The target is the bacterial peptide methionine sulfoxide reductase MsrB.

Target sequence: MSQEYRRSPEAVSRLSPEQHRVTQEAGTEPAFDNAYWDNEEPGIYVDIVSGEPLFASVDKYDSGTGWPTFTRPIEPENVVEVPDSSLGIVRTEVRSAHGNSHLGHVFDDGPPETGGLRYCMNSAALRFVPRDDLEHEGYGEYRDVFERPQGRPRR

Starting binder sequence: RRRKMSKKQKKFIIEALEELKEAFEEEKKEDPNPAWEKLIELIEEIIEKIENGDRKDLKKLLDRLLELVEGVDEKDYIYQAVDIYDMIIPLL

Backbone model:
Amino acid sequence: MSQEYRRSPEAVSRLSPEQHRVTQEAGTEPAFDNAYWDNEEPGIYVDIVSGEPLFASVDKYDSGTGWPTFTRPIEPENVVEVPDSSLGIVRTEVRSAHGNSHLGHVFDDGPPETGGLRYCMNSAALRFVPRDDLEHEGYGEYRDVFERPQGRPRR
Amino acid sequence: RRRKMSKKQKKFIIEALEELKEAFEEEKKEDPNPAWEKLIELIEEIIEKIENGDRKDLKKLLDRLLELVEGVDEKDYIYQAVDIYDMIIPLL
Repeated sequence: MSQEYRRSPEAVSRLSPEQHRVTQEAGTEPAFDNAYWDNEEPGIYVDIVSGEPLFASVDKYDSGTGWPTFTRPIEPENVVEVPDSSLGIVRTEVRSAHGNSHLGHVFDDGPPETGGLRYCMNSAALRFVPRDDLEHEGYGEYRDVFERPQGRPRR
Repeated sequence: RRRKMSKKQKKFIIEALEELKEAFEEEKKEDPNPAWEKLIELIEEIIEKIENGDRKDLKKLLDRLLELVEGVDEKDYIYQAVDIYDMIIPLL
């Protein structure tokens, strides 16, 4: 276990109003007007609250929805999937396990070649760590995701 | 707290609505179920309100879209409608 991640009051207090609305109040940010919907830089996405790693650029794809979208989490134990019936239909909400942030929803209409999942996330819940900054920011264990032919996550 | 719908967002939202409408038009050709025509008319009304910048009752129309599309029980259409809902609601 290389690092313990948790939700701290200090981290929550530093959130912008939009980050707070999304992560703490389960809000949805505007499509096509958010930090990462079109980000194609190599790196990982961590919880804006806890810093826990959630997704990698190698799993990101263009879903046409205007939100950053991934085929799977880089660390499955860092995401929690719960039923959400707030719209009168049932969706699957995705939350961070340690930061307890609302991240977005997962759907089963994703690319069949990667297992059929579409993790549709809010940029406001995420912080992007570029590949070149991984070691400096304490995420050096994720460098090998970009050095392997398939970009496989650890574990 | 009122968000402005940018020209770019408006364009993408209308394109998503038109795509869903076209799918319903194809279903209507092969299935006599009257639900398809109701869904098409609803989407046309939503597009008209968005084009005119008319926010009145737009949430009601979106809620009804989700209700009607659930009734045709096609997962992909449900997901498309939910995505459209989420594209519009934060801008109201």

Every structure and outcome here is a computed prediction, not a laboratory measurement.

## Step 1: Position 12

Phe12, in the binder's first helix, rests against the target's Phe32. Does mutating phenylalanine 12 to leucine disrupt association?

Yes, severe disruption is predicted, and Phe12 stays. The binder finds no reliable placement, perhaps because leucine lacks a flat ring to lay against Phe32.

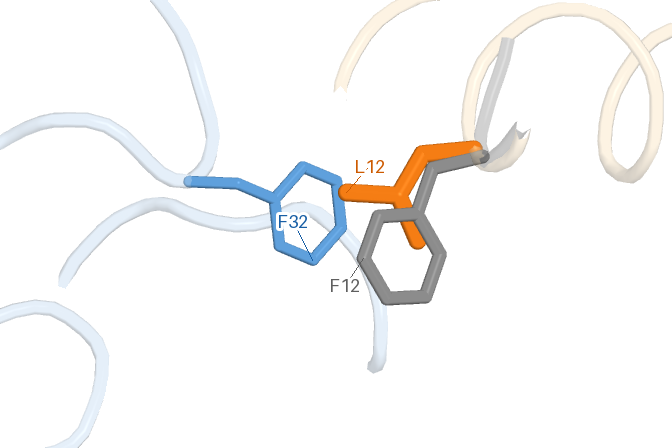
Phenylalanine 12 (gray) to leucine (orange), overlaid on the earlier pose, with target Phe32 in blue. Throughout, dashed lines are the polar contacts of just the one model drawn; the text counts only contacts that most of the models share.

## Step 2: Position 86

Asp86, in the binder's fourth helix, touches the target's Thr28 and Trp67 and forms a salt bridge with its Arg91. What does aspartate 86 to serine do to complex formation?

Formation is predicted to be strongly disfavoured, so Asp86 remains. No convincing complex emerges, plausibly because a short, neutral serine cannot balance the arginine's charge.

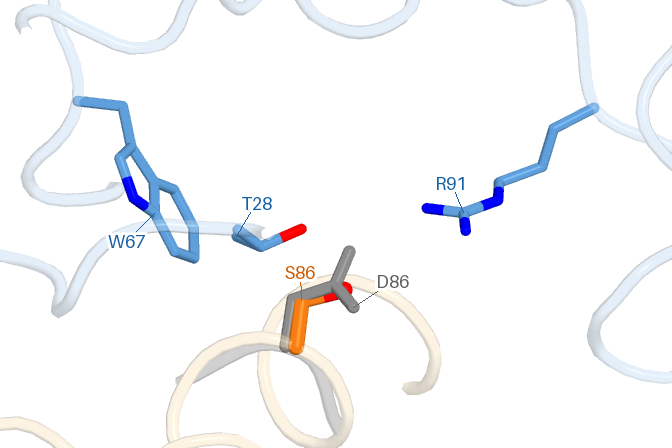
Aspartate 86 to serine, overlaid on the earlier pose, with target Thr28, Trp67 and Arg91.

## Step 3: Position 12

Return to the binder's ring beside target Phe32. Does phenylalanine 12 to methionine weaken or strengthen binding?

Predicted binding weakens sharply, and the mutation is dropped. The binder's placement is uncertain. Methionine, like leucine, is greasy but ringless, which suggests that hydrophobicity alone is not enough here.

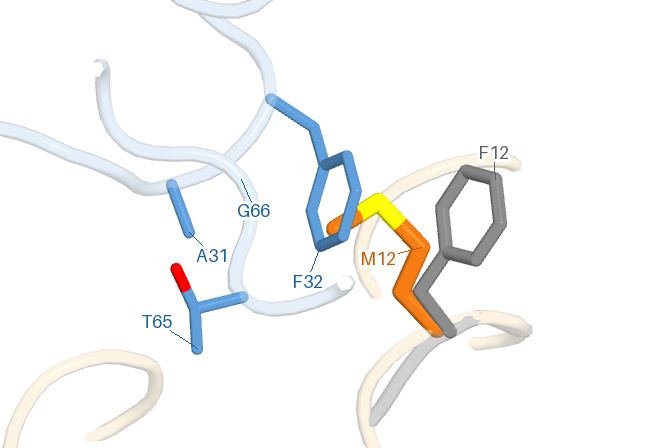
Phenylalanine 12 to methionine, overlaid on the earlier pose, with target Ala31, Phe32, Thr65 and Gly66.

## Step 4: Position 90

Pro90, near the end of the binder's fourth helix, lies against target Glu29. Does the proline 90 to methionine variant outperform the best design so far?

No, it is predicted to do far worse, and Pro90 stays. There is no dependable structure to inspect, but proline's compact ring may shape this helix end in a way that flexible methionine cannot.

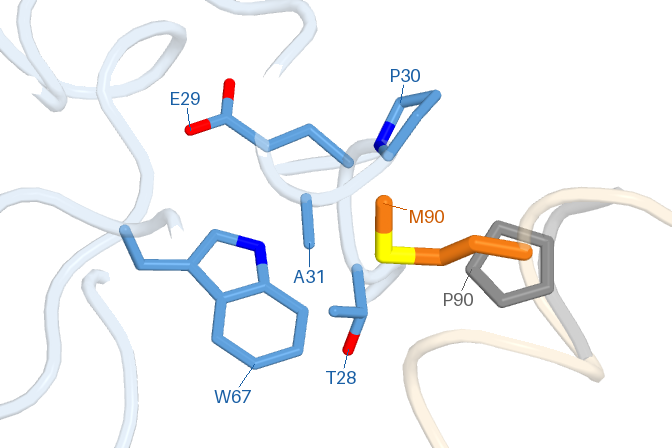
Proline 90 to methionine, overlaid on the earlier pose, with target Thr28, Glu29, Pro30, Ala31 and Trp67.

## Step 5: Position 85

Tyr85, also in the binder's fourth helix, leans on target Leu87. Does tyrosine 85 to phenylalanine disrupt association?

Yes, predicted association suffers badly, so tyrosine remains. The binder has no settled position. Only a hydroxyl is removed, and the original contact does not explain so large an effect.

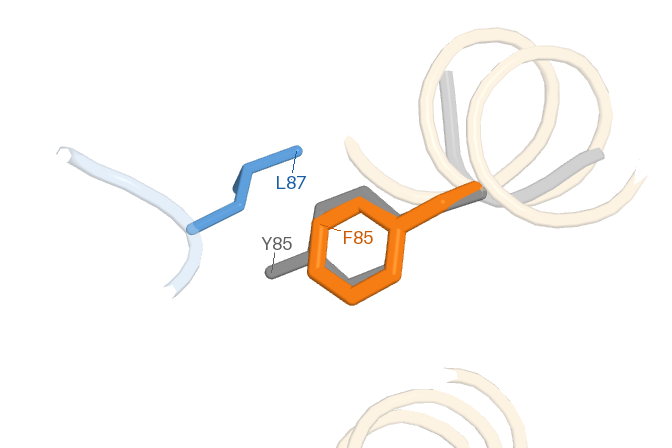
Tyrosine 85 to phenylalanine, overlaid on the earlier pose, with target Leu87.

## Step 6: Position 86

Recall that binder Asp86 meets target Thr28, Trp67 and Arg91. What would you expect aspartate 86 to glutamate to do to complex formation?

Formation is predicted to be disfavoured, and Asp86 stays. Glu86 keeps all three contacts and adds a hydrogen bond to Thr28, while binder Met87 reaches target Ala31 and Phe32. These gains do not explain the decline. Keeping the charge may make glutamate less harmful than serine, while its extra length may strain the fit.

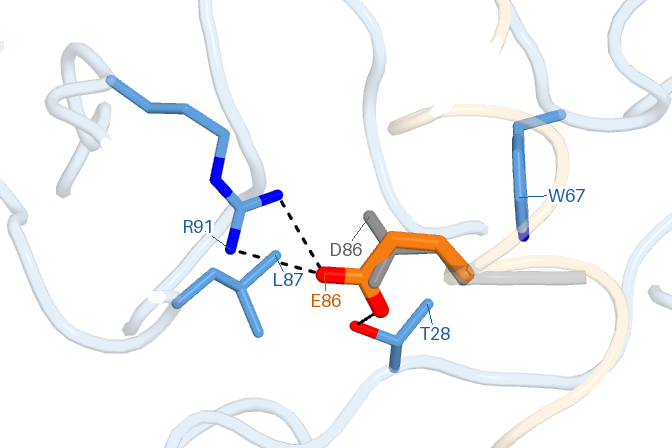
Aspartate 86 to glutamate, with target Thr28, Trp67, Leu87 and Arg91.

## Step 7: Position 12

Binder Phe12 still sits against target Phe32. Does phenylalanine 12 to histidine weaken or strengthen binding?

It strengthens predicted binding, making this the best design so far. His12 keeps the Phe32 contact, and binder Met87 gains one with target Ala31. Unlike leucine and methionine, histidine preserves a flat aromatic ring, which is probably what the position needs. Why it surpasses phenylalanine is less clear.

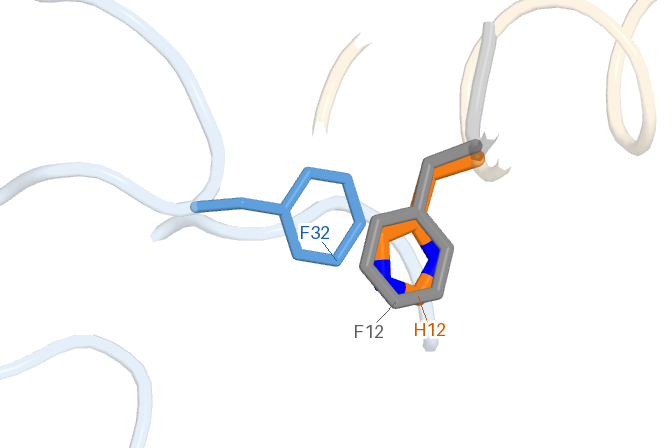
Phenylalanine 12 to histidine, with target Phe32.

## Step 8: Position 76

Asp76, in the binder's fourth helix, only grazes target Asp109. Does aspartate 76 to arginine disrupt association?

No, association is predicted to improve, and Arg76 is carried forward with His12. The arginine makes no lasting target contact. Elsewhere, binder Met87 gains target Phe32, while binder Asp86 and Pro90 lose touch with target Thr28 and Pro30, respectively. The benefit may be electrostatic, since a positive charge replaces a negative one near the target's Asp108 and Asp109.

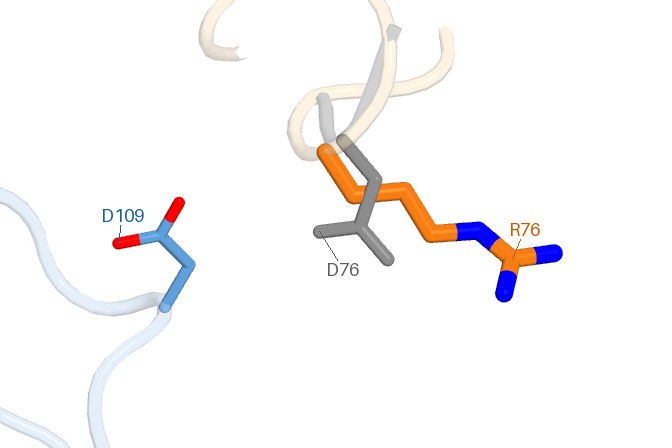
Aspartate 76 to arginine, with target Asp109.

## Step 9: Position 66

Leu66, in the binder's third helix, now nestles against target Ile89. Is it fair to say that leucine 66 to tyrosine beats the best design so far?

No, its predicted binding is much poorer, so Leu66 stays. Tyr66 still touches Ile89, and the contacts offer no explanation. A bulkier ring with a polar tip may suit this hydrophobic spot badly.

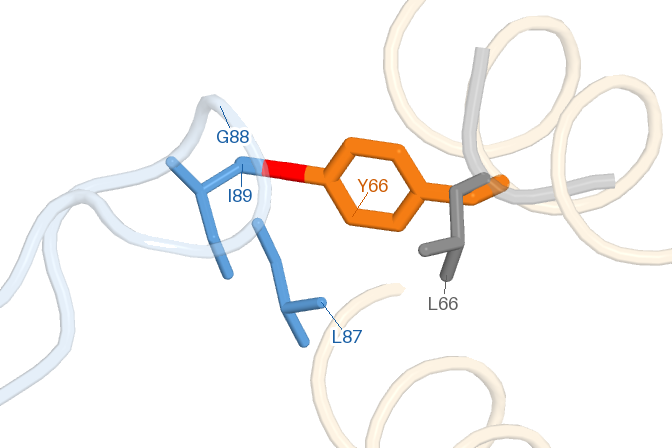
Leucine 66 to tyrosine, with target Leu87, Gly88 and Ile89.

## Step 10: Position 70

One turn along that helix, binder Glu70 just brushes target Gly88 and Ile89. How does glutamate 70 to valine affect complex formation?

Formation is predicted to be essentially unaffected, and the mutation is not kept. Val70 settles against Ile89 while binder Leu66 loses it, so one hydrophobic contact seems simply to replace another.

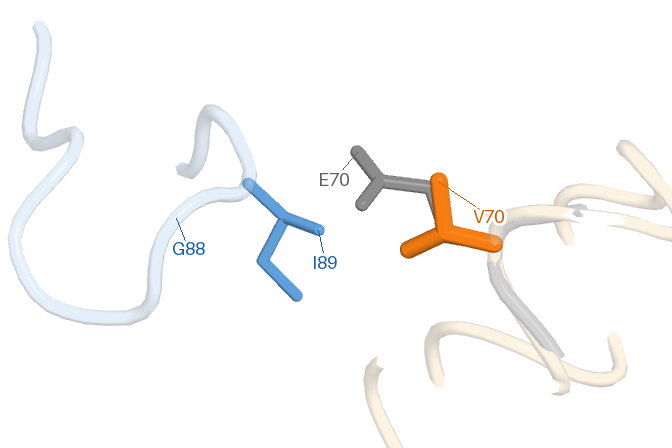
Glutamate 70 to valine, with target Gly88 and Ile89.

## Step 11: Position 79

Tyr79, in the binder's fourth helix, lies against the target's Phe107 and Asp109 and hydrogen-bonds to its Asp108. Does tyrosine 79 to phenylalanine weaken or strengthen binding?

Neither: predicted binding holds about steady, and Tyr79 stays. Phe79 loses the hydrogen bond but keeps the other two contacts, suggesting that the ring matters more than the hydroxyl.

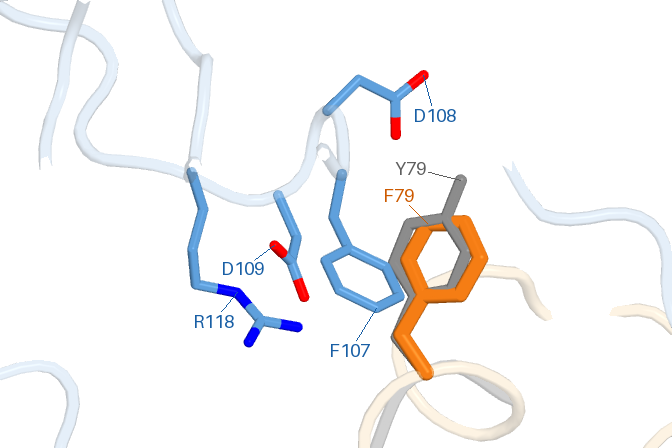
Tyrosine 79 to phenylalanine, with target Phe107, Asp108, Asp109 and Arg118.

## Step 12: Position 85

Binder Tyr85 still rests on target Leu87. Does the tyrosine 85 to lysine variant outperform the best design so far?

No, it is predicted to fall far short and is discarded. Lys85 has no stable target contact, although binder Glu70 now meets target Ile89. A flexible, charged side chain is probably a poor partner for Leu87.

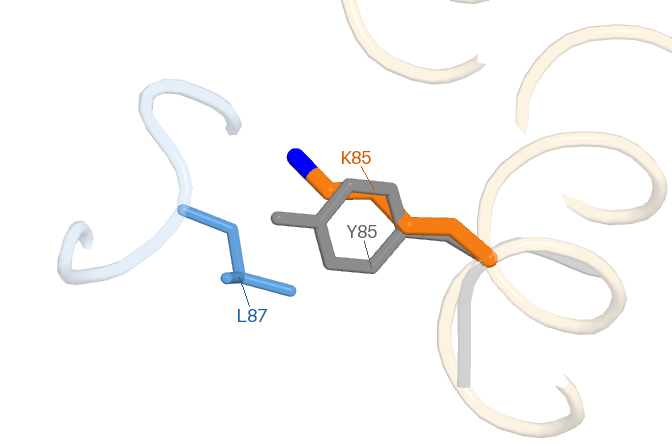
Tyrosine 85 to lysine, with target Leu87.

## Step 13: Position 85

Consider that same contact with target Leu87. With His12 and Arg76 now in the binder, does tyrosine 85 to phenylalanine disrupt association?

Yes, disruption is predicted, though less than in step 5, and Tyr85 remains. Phe85 still touches Leu87. Both comparisons suggest that the hydroxyl contributes something the target contacts do not reveal.

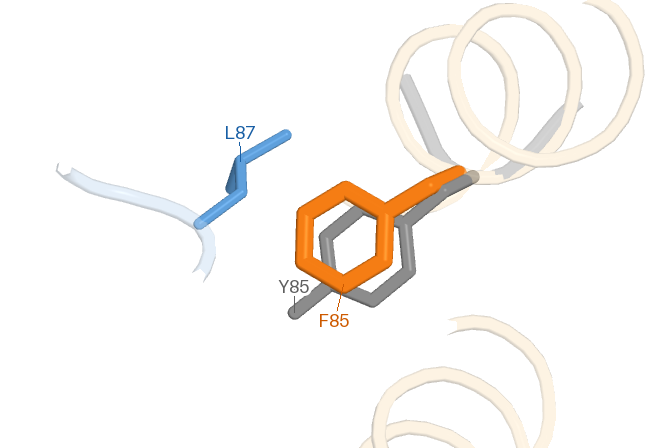
Tyrosine 85 to phenylalanine, with target Leu87.

## Step 14: Position 82

Val82, midway along the binder's fourth helix, presses against target Arg91. What do you predict valine 82 to proline does to complex formation?

Formation is computed to be strongly disfavoured, so Val82 stays. Pro82 holds no consistent target contact, and the binder sits differently. Proline cannot donate a backbone hydrogen bond, so it probably distorts the helix carrying most of the interface.

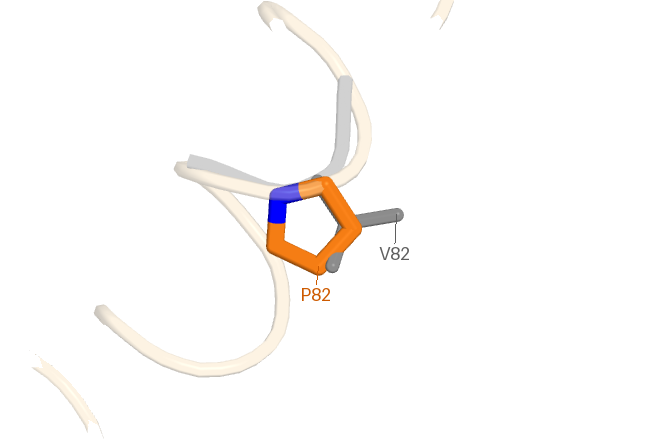
Valine 82 to proline, with the earlier binder overlaid on the new pose and no target residue near enough to draw.

## Step 15: Position 8

Lys8, in the binder's first helix, scarcely reaches target Phe32 and Trp37. Does lysine 8 to arginine weaken or strengthen binding?

It strengthens predicted binding and is kept. Arg8 hydrogen-bonds to the backbone of Phe32 and lies against Trp37. Binder Asp86 also regains target Thr28, while binder Met87 loses Phe32. The charge is unchanged, so the likely advantage is arginine's broad, flat tip, which can donate hydrogen bonds while resting on a ring.

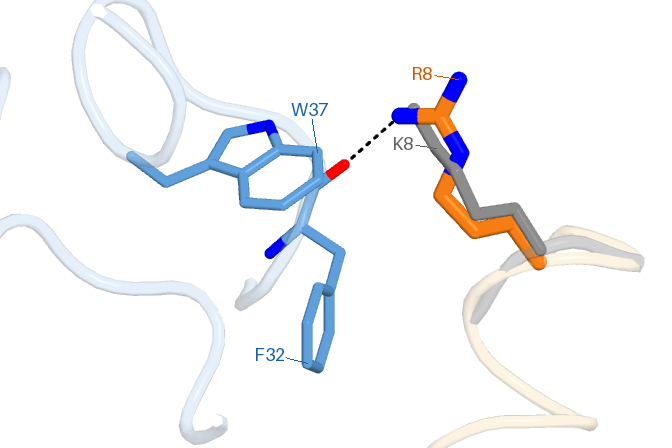
Lysine 8 to arginine, with target Phe32 and Trp37.

## What does MsrB want from a binder?

The best design overall carries Arg8, His12 and Arg76. Its interface is modelled with confidence, and it is predicted to bind far better than the starting design.

Final binder sequence: RRRKMSKRQKKHIIEALEELKEAFEEEKKEDPNPAWEKLIELIEEIIEKIENGDRKDLKKLLDRLLELVEGVDEKRYIYQAVDIYDMIIPLL

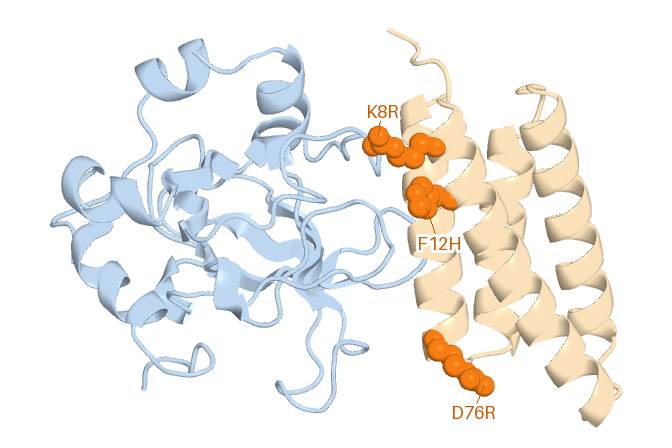
The final complex, with the target pale blue, the binder pale orange and the mutated side chains Arg8, His12 and Arg76 as orange spheres.

The predictions favour an undistorted fourth helix on the binder, with a short acid at 86 for target Arg91, tyrosine at 85 for target Leu87, valine at 82 and proline at 90. Either tyrosine or phenylalanine serves at 79, and arginine is preferred to aspartate at 76, near the target's acidic loop. In the first helix, they favour arginine at 8 and an aromatic ring at 12, with histidine the best of those tried. Salt bridges from binder Arg3, Lys75 and Asp83 to target Glu18, Asp108 and Arg118, respectively, persist but are untested.

The predictions argue against ringless side chains at 12, a neutral or longer one at 86, phenylalanine or lysine at 85, tyrosine at 66, methionine at 90 and proline in the middle of the fourth helix.